User: The target is an RCK C-terminal domain-containing protein from Clostridia.

Target sequence: MAALMLRPTVISFLDMNTHVGDVILDLEDVVLGPSSPLLGQTLRAVKIPEKTGLIVLAIKKAAGQMIFNPGSDEKLLVGDSMIVLGTDEQINALKRLSHDSGERACP

Starting nanobody, numbered sequentially along the chain: EVKLVESGGGLVQPGGSLRLSCAASGSISGFLGMGWYRQTPGKQRDLVADILRSGRTIYGDSVKGRFTISRDNTKNTVYLQMNSLKPEDTAVYYCYGVDGNRNAYWGQGTQVTVSS

Backbone model:
Amino acid sequence: MAALMLRPTVISFLDMNTHVGDVILDLEDVVLGPSSPLLGQTLRAVKIPEKTGLIVLAIKKAAGQMIFNPGSDEKLLVGDSMIVLGTDEQINALKRLSHDSGERACP
Amino acid sequence: EVKLVESGGGLVQPGGSLRLSCAASGSISGFLGMGWYRQTPGKQRDLVADILRSGRTIYGDSVKGRFTISRDNTKNTVYLQMNSLKPEDTAVYYCYGVDGNRNAYWGQGTQVTVSS
Repeated sequence: MAALMLRPTVISFLDMNTHVGDVILDLEDVVLGPSSPLLGQTLRAVKIPEKTGLIVLAIKKAAGQMIFNPGSDEKLLVGDSMIVLGTDEQINALKRLSHDSGERACP
Repeated sequence: EVKLVESGGGLVQPGGSLRLSCAASGSISGFLGMGWYRQTPGKQRDLVADILRSGRTIYGDSVKGRFTISRDNTKNTVYLQMNSLKPEDTAVYYCYGVDGNRNAYWGQGTQVTVSS
């Protein structure tokens, strides 16, 4: 048996989150591109949980910092990644709000 | 690796002006964004200003209307014009840049002190 140092509770949570009842949750990142209307806004102003139902777990700042449980005054900058937990539908709602899915490849 | 070097910091009286420069050792034309953070001792770095490749600018709330960021791609330099300076603007100002692969680059900082 491999000496794999996994936390069984974390593994069980991840397994449950794929098939808990009729709800499937994904952990994904959403990158803010240069054309995103969210750029320059705070988390308070964009109201992600109200508009999508998502949980924003962290922001990986393009400048290098990882901010866990980001504050409401955190401004969103180009190249930031929002690390979110939610259903496929909720994640797609965020992608529409952010216009970051590559739908506008700008030179 | 692109190196960023800040200059233009110093001592200024309240209400005064300073212009900071951030010179890059290589081309900045492909950077997604460049800008300035500032830090006072014992605190996290605060966003001051960011300028996108498109020329769009983003400012921290405490400096909006007083500071202006600009970039000159021919000189590979970003500027921060700071007007109507206040004692609370006292900090070390760090230049940063984010390239097309989302790699971050930082300068070593320049001190700005606003005091009578």

Structures and the effect of each change on binding are computed, not measured.

Would G33V in the binder tighten or loosen the grip on the target?

Advisor: Loosen it greatly, the predictions say. Binder G33, in CDR1, only grazes target V78, and with valine no reliable binding pose emerges. There may be no room for a side chain here.

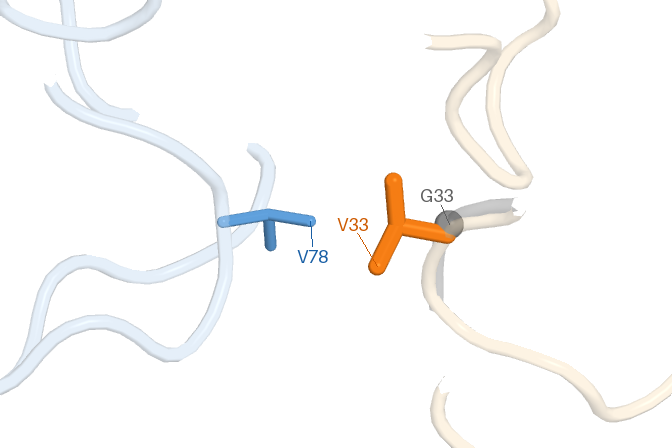
G33V overlaid on the earlier pose near target V78, with the old side chain gray, the new one orange and target residues blue. Here and below, any dashes link polar atoms that lie close in one sampled model; the text goes by what most predictions agree on, which may be fewer bonds.

User: Is G33D+Y96F likely to harm binding?

Advisor: Yes, likely very harmful. Binder G33 and CDR3's Y96 brush target V78 and L77 respectively, and the variant has no dependable pose. Aspartate may suit this greasy patch poorly, though losing the tyrosine hydroxyl could also matter.

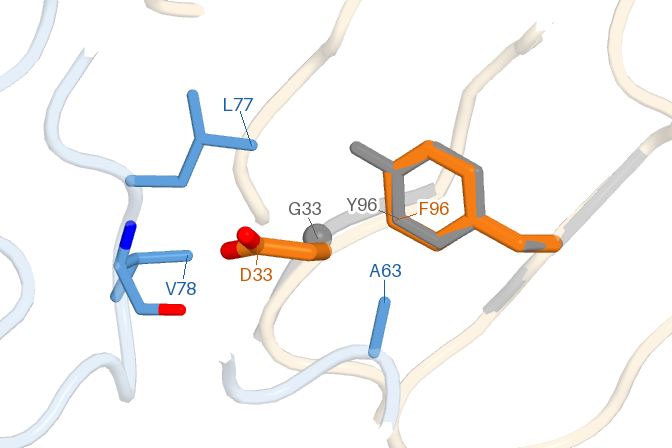
G33D+Y96F overlaid on the earlier pose, with target A63, L77 and V78.

User: Does I58L hurt binding?

Advisor: Yes, it is predicted to hurt badly. Binder I58, in CDR2, rests against target L39, G40 and L77, whereas leucine yields no convincing complex. The two side chains differ only in branching, which suggests that shape matters here.

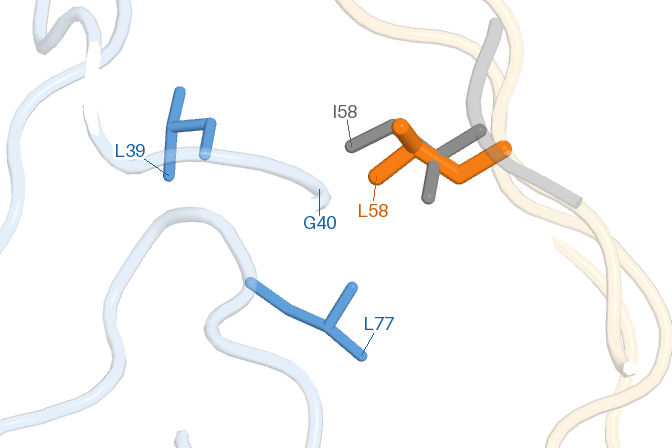
I58L with target L39, G40 and L77.

User: Is L32F+R56Y an upgrade?

Advisor: No, a large predicted downgrade. Binder L32, in CDR1, touches target V78, while R56, in CDR2, lies against target L39 and hydrogen-bonds to its backbone. With both made aromatic the pose becomes uncertain, and either could be responsible.

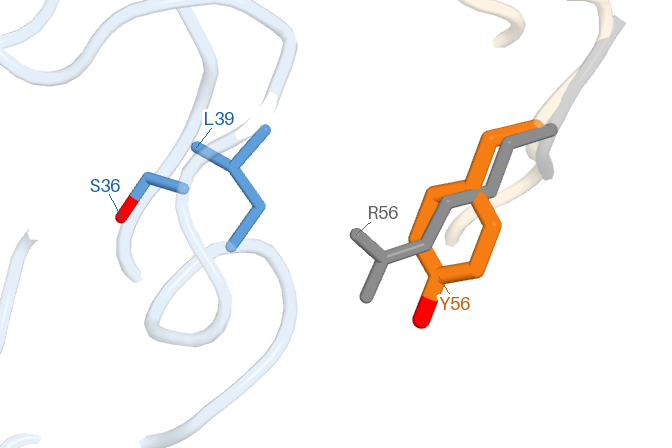
R56Y overlaid on the earlier pose, with target S36 and L39.

User: Would you expect D50P+R102H to destabilise the complex?

Advisor: Yes, it is likely much less stable. Binder D50, in CDR2, skims target L77 and V78. R102, in CDR3, contacts target V31 and G79 and hydrogen-bonds to S81 and the G79 backbone. The variant has no trustworthy pose: proline may distort its strand, or histidine may lack arginine's reach.

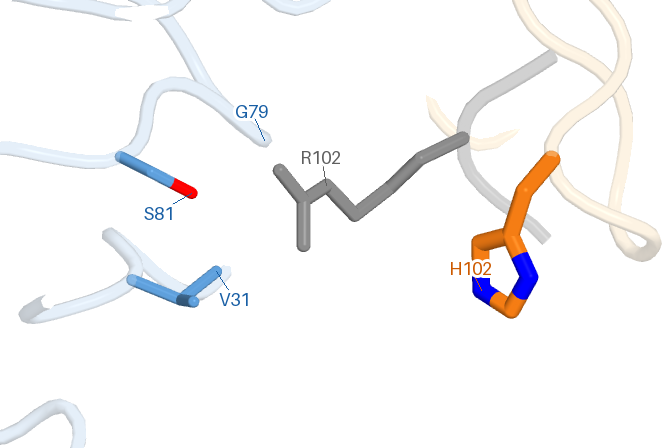
R102H overlaid on the earlier pose, with target V31, G79 and S81.

User: Would G33F+R102N tighten or loosen the grip?

Advisor: Loosen it sharply in the model, leaving no clear pose. A bulky ring replaces the binder's glycine near target V78, and a shorter side chain replaces the arginine that bonds to target G79 and S81. Their effects cannot be separated.

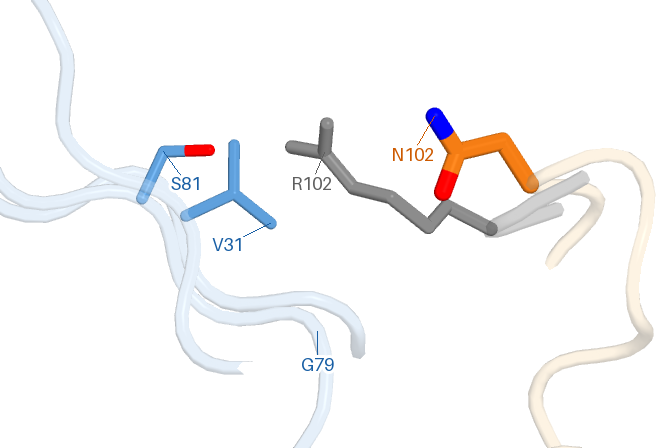
R102N overlaid on the earlier pose, with target V31, G79 and S81.

User: Is A104L likely to be harmful?

Advisor: Yes, likely severely so. Binder A104, in CDR3, sits against target A63, and with leucine no placement is reliable. A close fit between two alanines may leave little space for more.

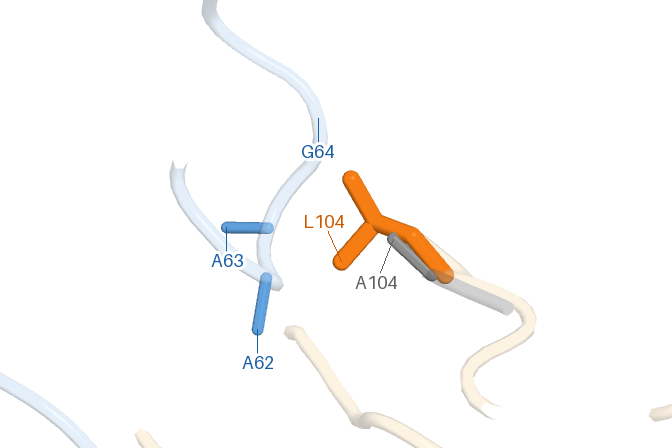
A104L overlaid on the earlier pose, with target A62, A63 and G64.

User: Does R56F hurt binding?

Advisor: Yes, computed binding suffers greatly, and the pose is in doubt. Phenylalanine cannot make binder R56's hydrogen bond to the target L39 backbone, which may explain it. This replacement is damaging without any change at binder position 32.

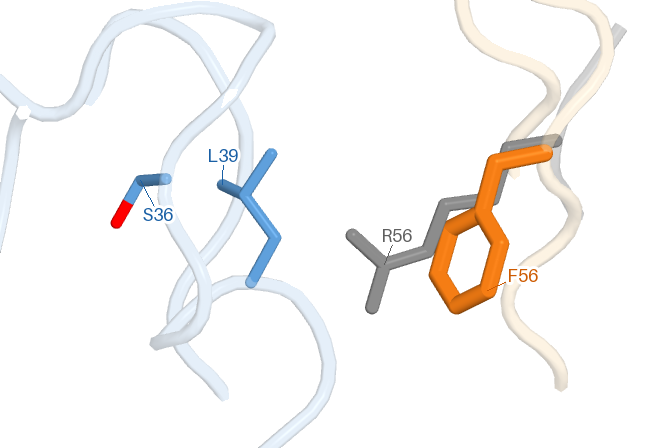
R56F with target S36 and L39.

User: Is L52F+A104T an upgrade?

Advisor: No, a steep predicted downgrade. Binder L52, in CDR2, nestles against target L39 and V78, and A104 meets target A63. Enlarging both leaves no credible pose, perhaps through crowding at either site. The working design is still the starting one.

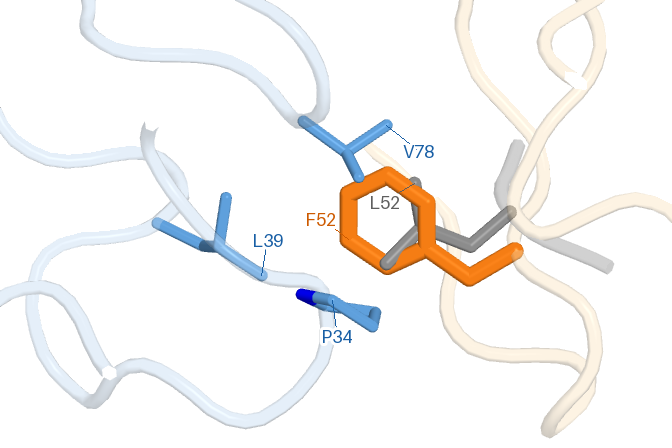
L52F with target P34, L39 and V78.

User: Would you expect R53S to destabilise the complex?

Advisor: No, it is likely stabilised. Neither arginine nor serine at this CDR2 position keeps a steady hold on the target, so contacts do not explain the gain. R53S enters the working design.

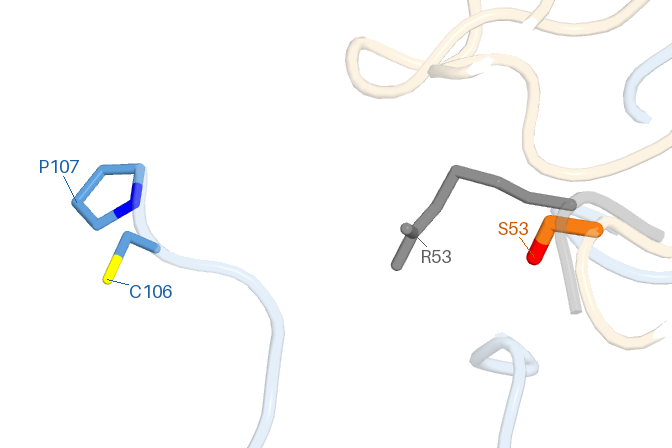
R53S with target C106 and P107.

User: Would I58M tighten or loosen the grip?

Advisor: Loosen it, by prediction. Methionine keeps contact with target L39 and G40 but loses L77. Binder Y59 also loses its backbone hydrogen bond to target K75, and binder R102 its bonds to target G79 and S81. Isoleucine's compact shape may help seat the whole interface.

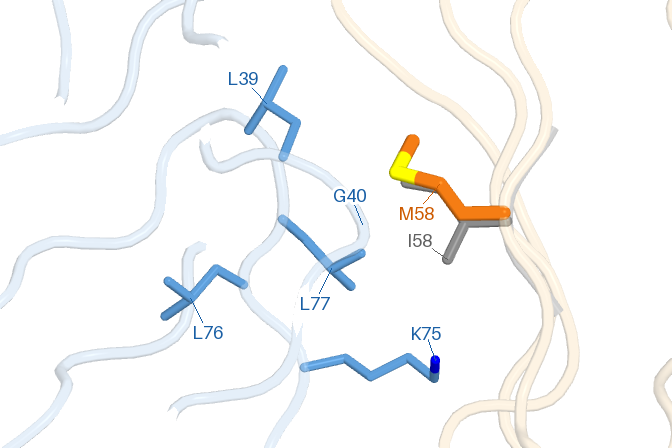
I58M with target L39, G40, K75 and L77.

User: Is L32W+S54D likely to be harmful?

Advisor: No, likely beneficial. Where binder L32 reaches only target V78, tryptophan covers target G33, P34, V78 and G79. Binder position 54, in CDR2, goes from no steady contact to grazing target P34. Binder R56 leaves target L39 and bonds to the P34 backbone, while binder L47 loses target K75. The broad ring plausibly suits this stretch of glycines and proline, but the gain belongs to the pair, and both join the working design.

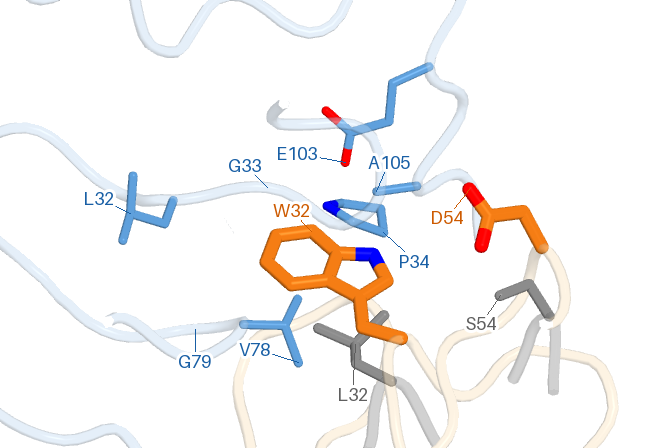
L32W+S54D with target G33, P34, V78 and G79.

User: Does G100S hurt binding?

Advisor: No, predicted binding is essentially unchanged. This CDR3 position has no lasting target contact as glycine or serine. The working design keeps glycine.

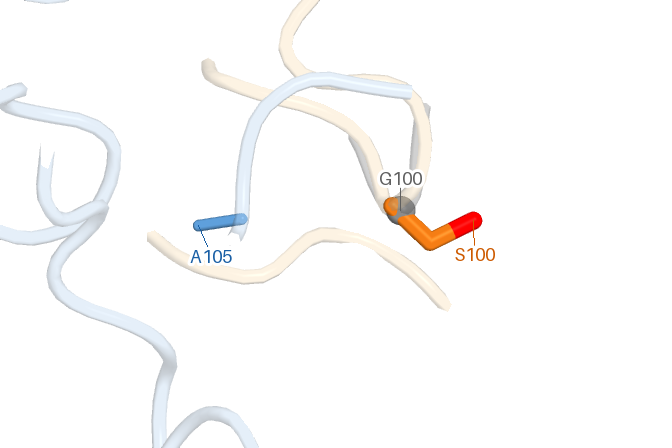
G100S with target A105.

User: Is Y96R an upgrade?

Advisor: No, a predicted downgrade. Binder Y96 has no steady contact in the current working design, and arginine only brushes target A62 and V78. Although binder W32 gains target V31, a charge beside those nonpolar residues may be costly.

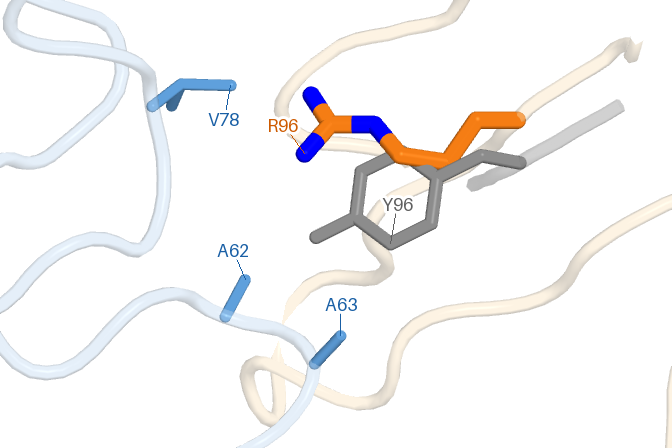
Y96R with target A62, A63 and V78.

User: Would you expect I58V+G100D to destabilise the complex?

Advisor: Yes, it is likely destabilised. Valine holds target G40 and L77 but no longer reaches L39, and binder W32 loses target G33. Binder position 100 still makes no steady contact. The shorter side chain at 58 is a plausible cause, though aspartate may contribute.

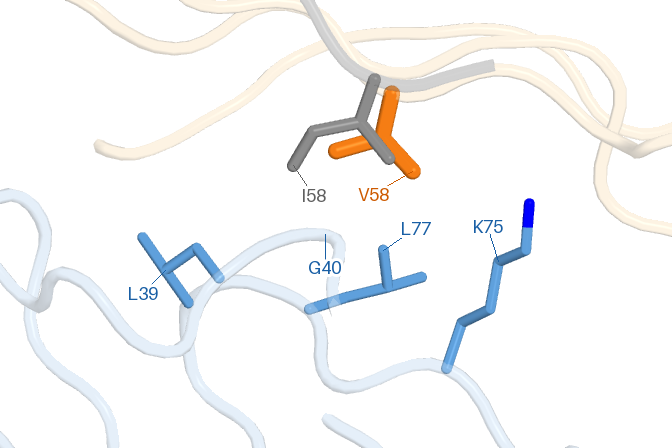
I58V with target L39, G40 and L77.

User: Would V98I tighten or loosen the grip?

Advisor: Tighten it, according to the model. Binder V98, in CDR3, lightly touches target A62 and V78, and isoleucine extends that to G79. The extra carbon may fill a small gap, though the contacts remain faint. V98I joins the working design.

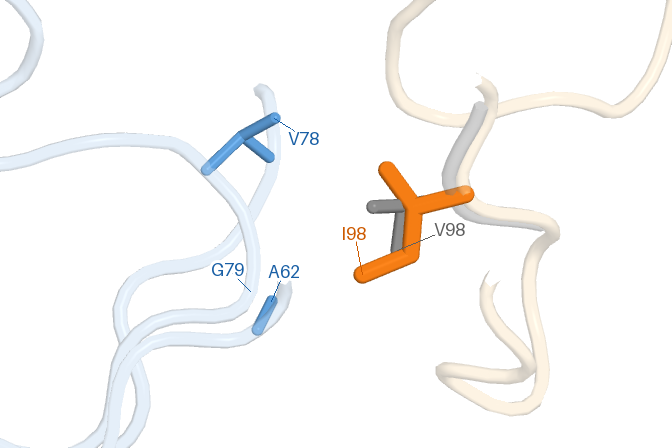
V98I with target A62, V78 and G79.

User: Is the reversion W32L likely to be harmful?

Advisor: Yes, likely harmful. Leucine retains target V78 but gives up G33, P34 and G79. Binder R56 loses a bond to the target S36 backbone, and binder Y96 its contact with target A63. New contacts with target K75 and A62 do not compensate. With D54 still present, this shows that tryptophan itself contributes, probably through its wider coverage.

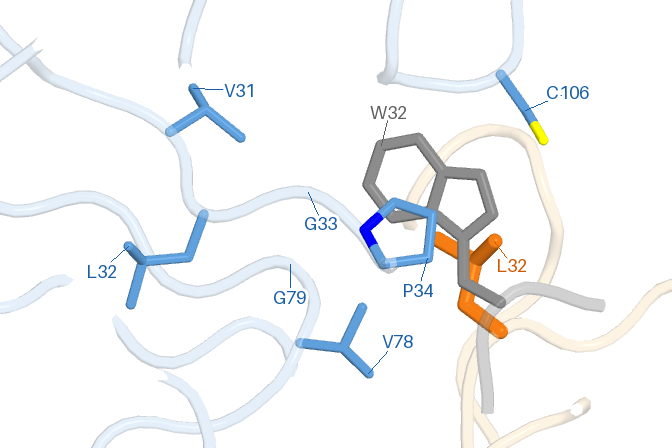
W32L with target G33, P34, V78 and G79.

User: Does R102N hurt binding?

Advisor: Yes, it is expected to. Asparagine touches target G79 and keeps the bond to its backbone, but loses V31 and the bond to S81, while binder I98 gains target A62. Arginine's length apparently lets it serve all three target residues at once.

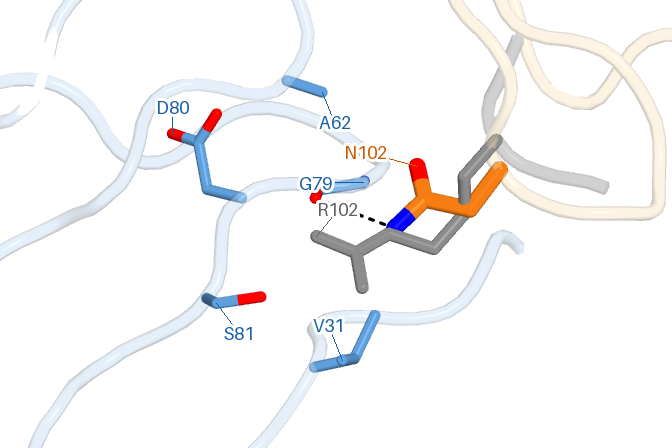
R102N with target V31, G79 and S81.

User: Is R56W an upgrade?

Advisor: No, a major predicted downgrade. Binder R56 hydrogen-bonds to the backbone of target P34 and S36, whereas tryptophan lies against target R104 and P107 instead. Binder W32 loses target G33, and gains at target K75, A62 and A63 do not make up the loss. As with phenylalanine, a ring seems a poor substitute for a long, flexible hydrogen-bond donor.

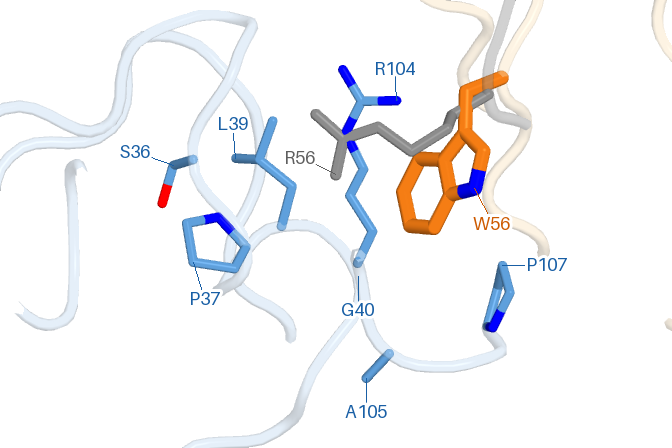
R56W with target S36, R104 and P107.

User: Which design comes out best?

Advisor: The working design with L32W+R53S+S54D+V98I. It is predicted to bind far better than the start, and its interface is modelled with confidence.

Final sequence: EVKLVESGGGLVQPGGSLRLSCAASGSISGFWGMGWYRQTPGKQRDLVADILSDGRTIYGDSVKGRFTISRDNTKNTVYLQMNSLKPEDTAVYYCYGIDGNRNAYWGQGTQVTVSS

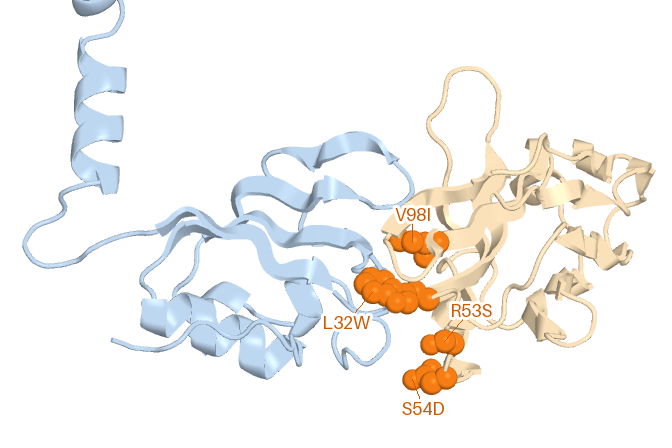
The final complex, with the target pale blue, the binder pale orange and the side chains that differ from the start as orange spheres.

User: What does this target want from a binder?

Advisor: The predictions favor well-fitted hydrophobic side chains over target L39, L77 and V78. On the binder, that means isoleucine at 58, leucines at 47 and 52, and a broad tryptophan at 32 that also spans target G33, P34 and G79. Isoleucine is preferred to valine at 98.

Around these, they favor long hydrogen-bond donors: binder R56 for the target P34 and S36 backbone, and binder R102 for target G79 and S81. In the final model, binder D61 forms a salt bridge with target K75, binder Q44 bonds to target Q65, and binder Y37, Y96 and W106 meet target A63. Serine at binder 53 helps for reasons the contacts leave open.

On the binder, the predictions argue against aromatics at 56, leucine or methionine at 58, asparagine at 102 and arginine at 96. Glycine at 33 and alanine at 104 are best kept, since every variant that enlarges either fares much worse.